Substitutions in a minibinder against an mRNA interferase

The target was an mRNA interferase from an Actinomycetota bacterium.

Target sequence: MTRYGAARPARPDKVERGQIWIVDFEPVLGKEMNKERPALVLSYDILNSSGWRLATVIPFSTKRMEGNELRLEVRPPLGGLRETSFAVCDYLRTISQARLMSYLGRLPAGLISEIGERVRISLEI

Starting binder sequence: SLDEEKERLFEIFNRAMGEAMKRMLDDEEGEEDEEDDDELEEIVLRYFTLFFIAMLQLERRSSS

Computed backbone of the complex, before any changes:
Amino acid sequence: MTRYGAARPARPDKVERGQIWIVDFEPVLGKEMNKERPALVLSYDILNSSGWRLATVIPFSTKRMEGNELRLEVRPPLGGLRETSFAVCDYLRTISQARLMSYLGRLPAGLISEIGERVRISLEI
Amino acid sequence: SLDEEKERLFEIFNRAMGEAMKRMLDDEEGEEDEEDDDELEEIVLRYFTLFFIAMLQLERRSSS
Repeated sequence: MTRYGAARPARPDKVERGQIWIVDFEPVLGKEMNKERPALVLSYDILNSSGWRLATVIPFSTKRMEGNELRLEVRPPLGGLRETSFAVCDYLRTISQARLMSYLGRLPAGLISEIGERVRISLEI
Repeated sequence: SLDEEKERLFEIFNRAMGEAMKRMLDDEEGEEDEEDDDELEEIVLRYFTLFFIAMLQLERRSSS
């Protein structure tokens, strides 16, 4: 039998750049990212495998923000997303890998590059 | 090459992080105060983020 884990992708054994996970964003005092949402692992694999068990991620939102070029639209089924979502490229977060709850899929390399570019712009680098 | 430069940066980062962690742990040896653990965690998160930013900047324009 040839199977692909039909209903949902198999959980990878390692966190890698380009993966999209449902992430548990615990409340931070005075911050608004306080619930589970999809996020892209943007940290490089040399960091992801470094033993620190951390990852730097970019969250997604389903809210369209008119005129905000730092939000990149990503449409299903890319990355395993179920709804049209926007990468919030100015909300970079480093978190414990323990907060990566469910694996959704992998984003195409071109979109990873576009998100990286927007992150650089938001950091003015 | 870009991969070689990333590896060099990683070696520098790993050494710097390890030295910073060692100093923090030596000064707080035997301490199990949760406030001390939170401070250490913040430093680690900062260093990880800064190193990611350094790698992101390095990748911006590669001519290797």

All structures and binding effects described here were predicted by computation, and none was measured in a laboratory.

1. The first candidate made V44M and L45E in the binder's second helix, where Val44 touched target Trp52 and Leu45 touched target Leu54 and Thr94. Predicted affinity rose, and this became the template for further substitutions. Met44 kept Trp52, Glu45 kept only Thr94, and binder Asn14 gained a hydrogen bond to Trp52. The longer methionine may have helped seat the tryptophan.

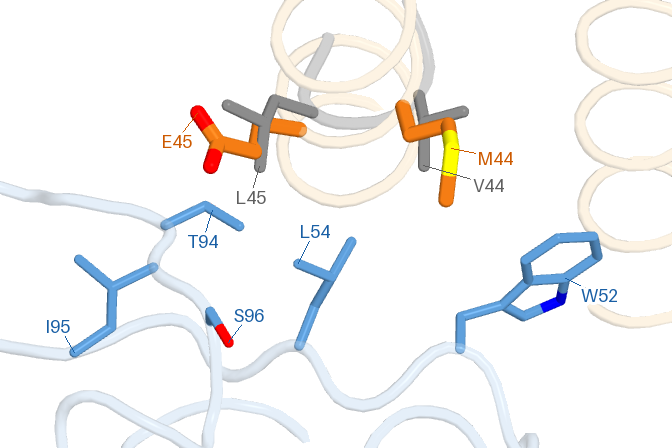
L45E and V44M beside target Trp52, Leu54 and Thr94, with old side chains gray, new ones orange and target residues blue. Throughout, dashed lines are the polar contacts of just the one model drawn; only those that persist from model to model count as bonds in the text.

2. F10L, G18D and E41Q came next. Binder Phe10 lay against target Ile46 and Ser50, Gly18 grazed target Trp52, and Glu41 had no steady contact. The set gave a predicted gain and was carried forward. Leu10 retained Ile46, which binder Glu7 now also reached, while Asp18 and Gln41 made only marginal contacts. A smaller hydrophobe perhaps fitted better beside Ile46.

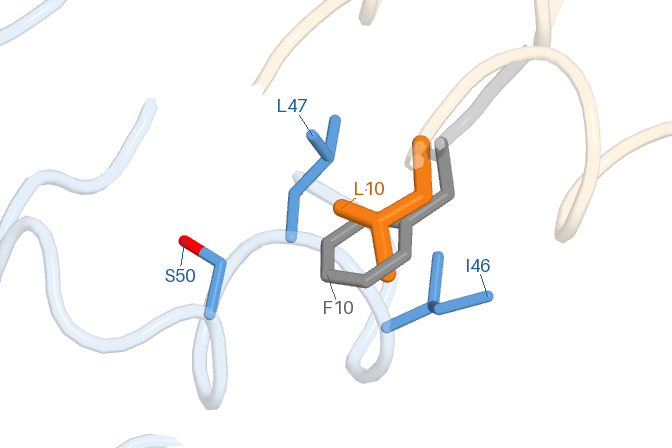
F10L near target Ile46, Leu47 and Ser50.

3. This candidate combined F52V, M55F and E59D. Binder Phe52 sat among target Leu42, Ser43, Tyr44, Thr56 and Leu92; Met55 covered target Tyr44, Ile46 and Leu47; and Glu59 hydrogen-bonded to Tyr44. It was inferior to the template by the score. Phe55 and Asp59 kept their partners, but Val52 reached only Ser43, Leu47 and Thr56, probably leaving the site underfilled.

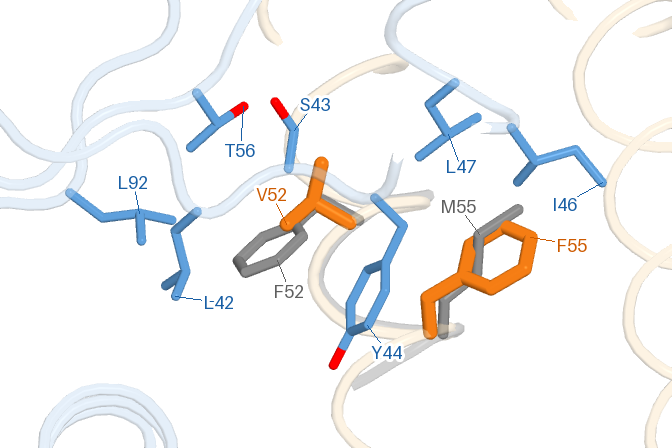
F52V and M55F among target Leu42, Tyr44, Leu47 and Leu92.

4. M21I was paired with E59D. Binder Met21 rested on target Trp52, and Glu59 on target Tyr44. The pair was predicted to be neutral, so the template stayed. Both contacts survived, as did the hydrogen bond to Tyr44, suggesting that similar side chains could do the same work.

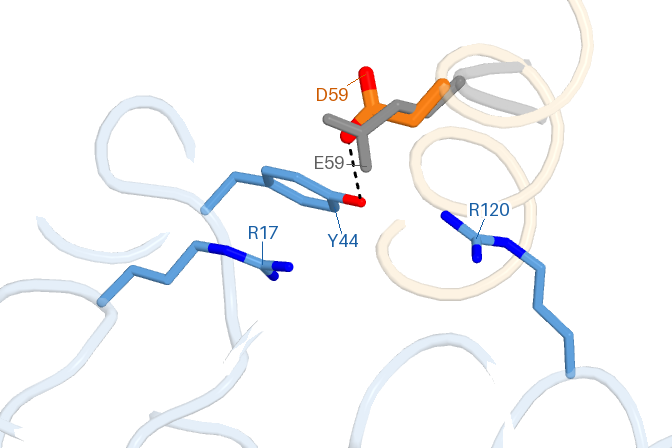
E59D near target Arg17, Tyr44 and Arg120.

5. M17V and L56I altered binder Met17, against target Trp52, and Leu56, against target Tyr44, Val119 and Arg120. Predicted affinity fell sharply. Val17 still met Trp52, but Ile56 lost Val119. Both new residues branch close to the backbone, which may have limited their reach and suited the helices less well.

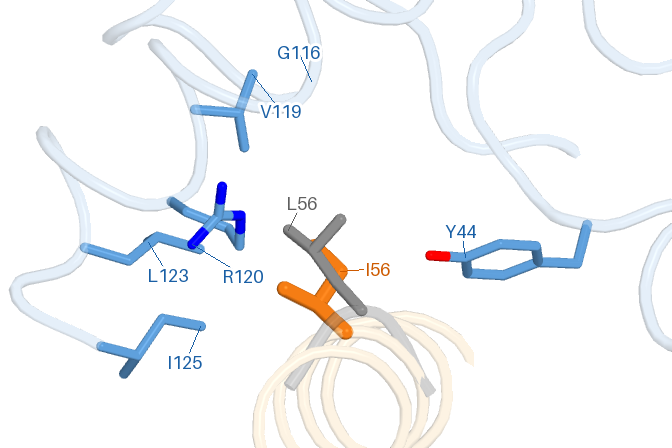
L56I beside target Tyr44, Val119 and Arg120.

6. F51L accompanied F52V and M55F. Binder Phe51 only brushed target Leu47, Phe52 occupied the site lined by target Leu42 and Leu92, and Met55 covered target Tyr44, Ile46 and Leu47. The result was a large predicted loss. Leu51 settled on Leu47 and Phe55 kept its partners, but Val52 touched only target Ser43 and Thr56, again suggesting too little bulk.

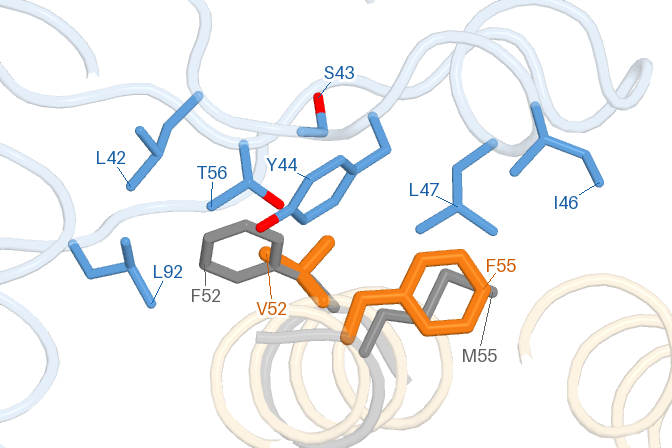
F52V and M55F with target Ser43, Tyr44, Ile46 and Thr56.

7. M21I, M55F and L56M were made together. Binder Met21 contacted target Trp52; Met55, target Tyr44, Ile46 and Leu47; and Leu56, target Tyr44, Val119 and Arg120. The combination was predicted to stabilize the complex and became the template. Those contacts all persisted, Met56 added a backbone hydrogen bond to Arg120, and binder Asp18 closed against Trp52. A broad ring beside a flexible methionine may have improved the fit, though no substitution was tested alone.

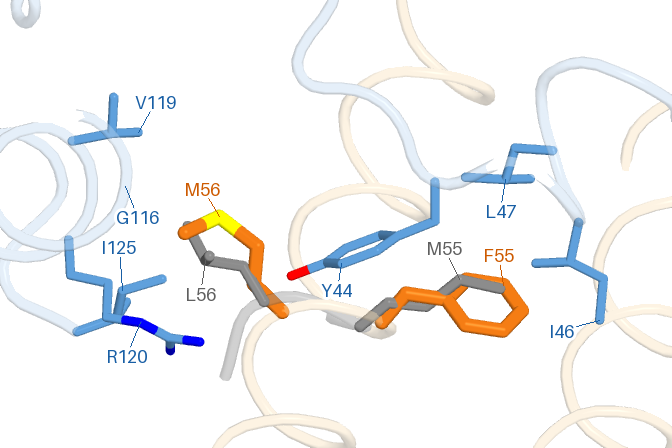
L56M and M55F beside target Tyr44, Ile46, Val119 and Arg120.

8. M17F and D18W changed two binder residues lying on target Trp52, while F55L replaced the ring over target Tyr44, Ile46 and Leu47. They were predicted to be strongly deleterious. Phe17 kept Trp52, but Trp18 found no steady partner and Leu55 retained only Tyr44. Binder Phe13 and Ile21 also lost Trp52, possibly because the added rings crowded the first helix.

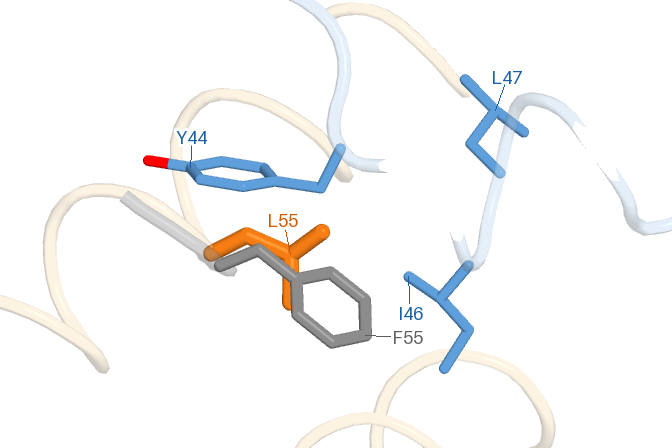
F55L facing target Tyr44, Ile46 and Leu47.

9. E7Q, N14T and F55Y followed. Binder Glu7 skimmed target Ile46, Asn14 hydrogen-bonded to target Trp52, and Phe55 spanned target Tyr44, Ile46 and Leu47. The candidate was far inferior by the score. Gln7 and Thr14 had no stable contacts, and Tyr55 lost Leu47. The missing hydrogen bond and a hydroxyl on a largely nonpolar patch were both plausible costs.

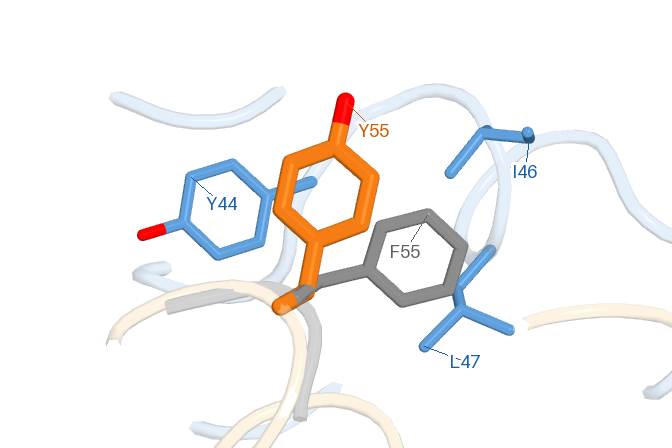
F55Y beside target Tyr44, Ile46 and Leu47.

10. F55Y was then combined with M17L and E45A. Binder Phe55 covered the same patch, Met17 touched target Trp52, and Glu45 touched target Thr94. Predicted affinity fell steeply. All three new residues kept their partners, although binder Asp18 lost Trp52. The contacts did little to explain so large a change.

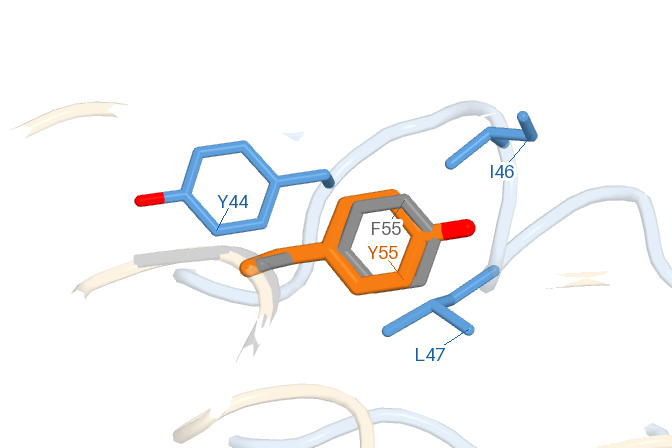
F55Y against target Tyr44, Ile46 and Leu47.

11. K6Y and E7D changed binder residues at the fringe of target Ile46, and E59R changed one resting on target Tyr44. A predicted loss followed. Tyr6 stayed marginal, Asp7 had no steady contact, and Arg59 kept Tyr44. Positive charge near target Arg120 may have been unfavorable, but the contacts showed no clear cause.

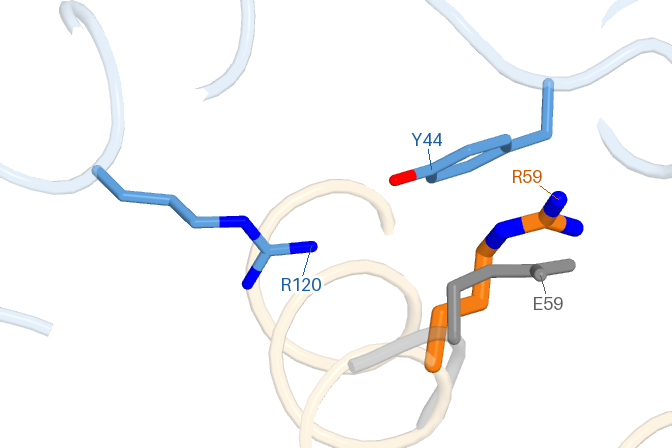
E59R near target Tyr44 and Arg120.

12. N14T and E59D replaced binder Asn14, hydrogen-bonded to target Trp52, and Glu59, against target Tyr44. The pair was predicted to destabilize the complex. Asp59 kept Tyr44, Thr14 touched Trp52 without the bond, and binder Phe13 and Ile21 lost Trp52. Since E59D had been tolerated in candidate 4, N14T was the likelier cause.

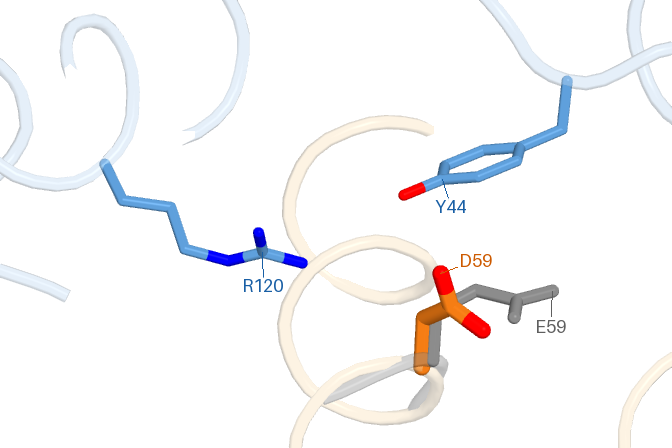
E59D beside target Tyr44 and Arg120.

13. N14T was next paired with Q57K. Binder Asn14 bonded to target Trp52, and Gln57 lay on target Ile125. The predicted loss was large. Lys57 kept Ile125, while Thr14 again lacked the hydrogen bond and binder Ile21 lost Trp52. Added positive charge near target Arg120 may have compounded the disturbance around the tryptophan.

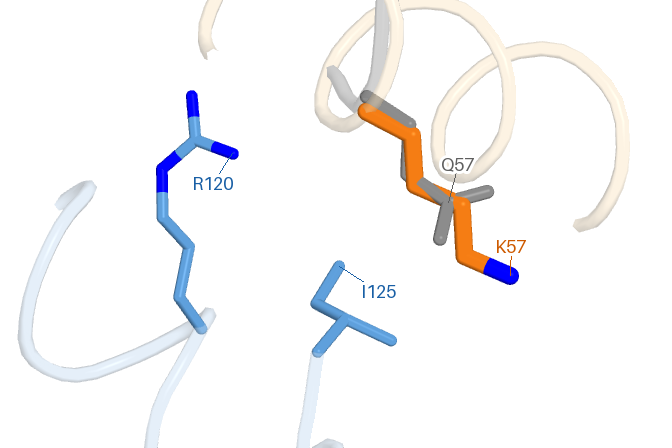
Q57K near target Arg120 and Ile125.

14. This candidate carried F51L, F52V and S62A. Binder Phe51 grazed target Leu47, Phe52 filled the site beside target Leu42 and Leu92, and Ser62 had no steady partner. Predicted affinity fell. Leu51 met Leu47 and Ala62 remained free, but Val52 reached only target Ser43 and Leu47, consistent with a need for a large side chain there.

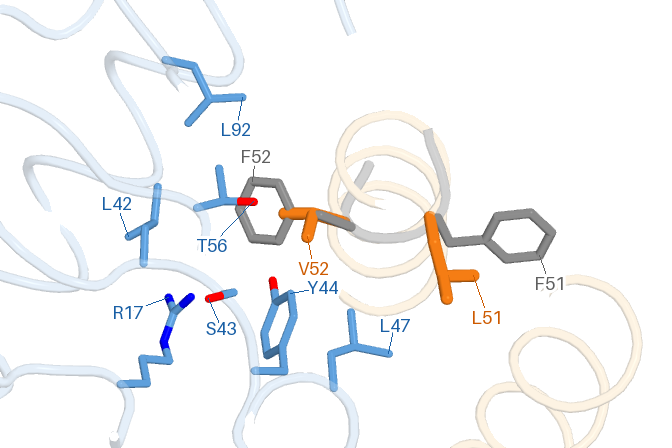
F52V and F51L among target Leu42, Ser43, Leu47 and Leu92.

15. F51L was tried with R60K. Binder Phe51 lay at the edge of target Leu47, and Arg60 rested against target Arg120 despite their like charges. The pair was predicted to be deleterious. Leu51 engaged Leu47 and Lys60 hydrogen-bonded to the backbone of target Ile125. Binder Phe13 lost Leu47 and Asp18 lost target Trp52, which perhaps outweighed those additions.

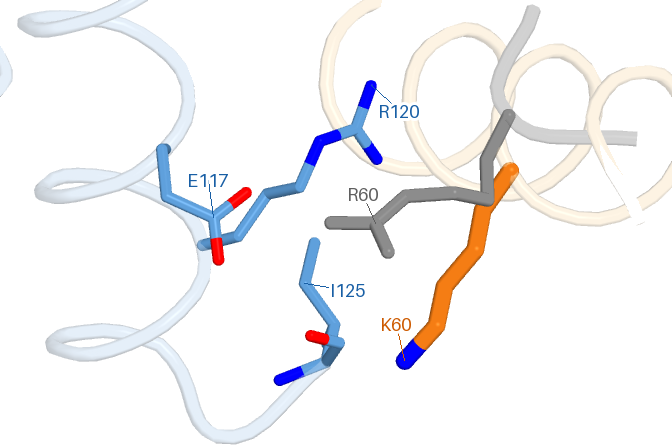
R60K near target Glu117, Arg120 and Ile125.

16. K6M, F48H and F55M came together. Binder Lys6 brushed target Ile46; Phe48 contacted target Ser43, Leu47, Leu54, Ala55 and Thr94; and Phe55 covered target Tyr44, Ile46 and Leu47. Predicted affinity was essentially unchanged, and the template was retained. His48 exchanged Ser43 for a hydrogen bond to target Thr56, Met55 kept the patch, and Met6 stayed marginal. Histidine seemed able to fill the ring's place, although opposing effects could have cancelled.

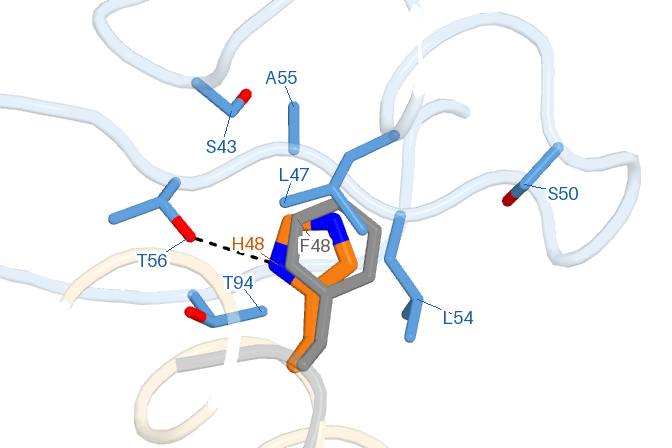
F48H among target Leu47, Leu54, Thr56 and Thr94.

17. K6R, E45Y and F51M altered binder Glu45, on target Thr94, and Lys6 and Phe51, which grazed target Ile46 and Leu47 respectively. The set was predicted to destabilize the complex greatly. Tyr45 added target Leu54, Ile95 and a hydrogen bond to the Ser96 backbone, and Met51 engaged Leu47. Arg6 stayed marginal, and binder Asp18 lost target Trp52. These mostly enlarged contacts did not explain the outcome.

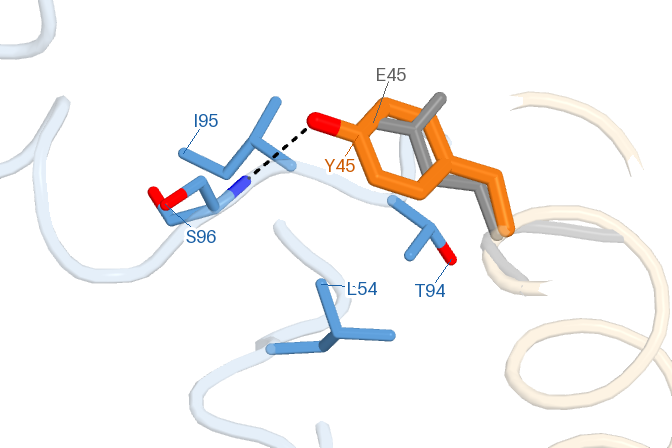
E45Y beside target Leu54, Thr94, Ile95 and Ser96.

The best design was candidate 7, far superior to the start by the score and with a confidently predicted interface. It carried F10L, G18D, M21I, E41Q, V44M, L45E, M55F and L56M.

Final binder sequence: SLDEEKERLLEIFNRAMDEAIKRMLDDEEGEEDEEDDDELQEIMERYFTLFFIAFMQLERRSSS

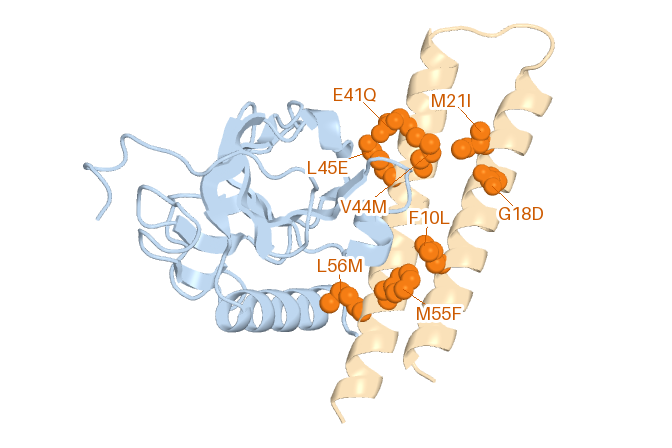
The final complex, with the target pale blue, the binder pale orange and side chains that differ from the start as orange spheres.

The predictions favor a binder that surrounds target Trp52 with hydrophobic residues at positions 13, 17, 21 and 44, and hydrogen-bonds to it through Asn14. Along the second helix, they favor a ring at 48, phenylalanine at 52, phenylalanine or methionine at 55 over target Tyr44, Ile46 and Leu47, and a side chain such as methionine at 56 that reaches target Val119.

Because substitutions came in groups, the cautions remain inferences. The predictions argue against valine at binder position 52, threonine at 14, isoleucine at 56, leucine or tyrosine at 55, and added positive charge at 57 or 59. Every candidate that replaced binder Met17 or Phe51 also gave a predicted loss, even when the new residue kept or gained contact.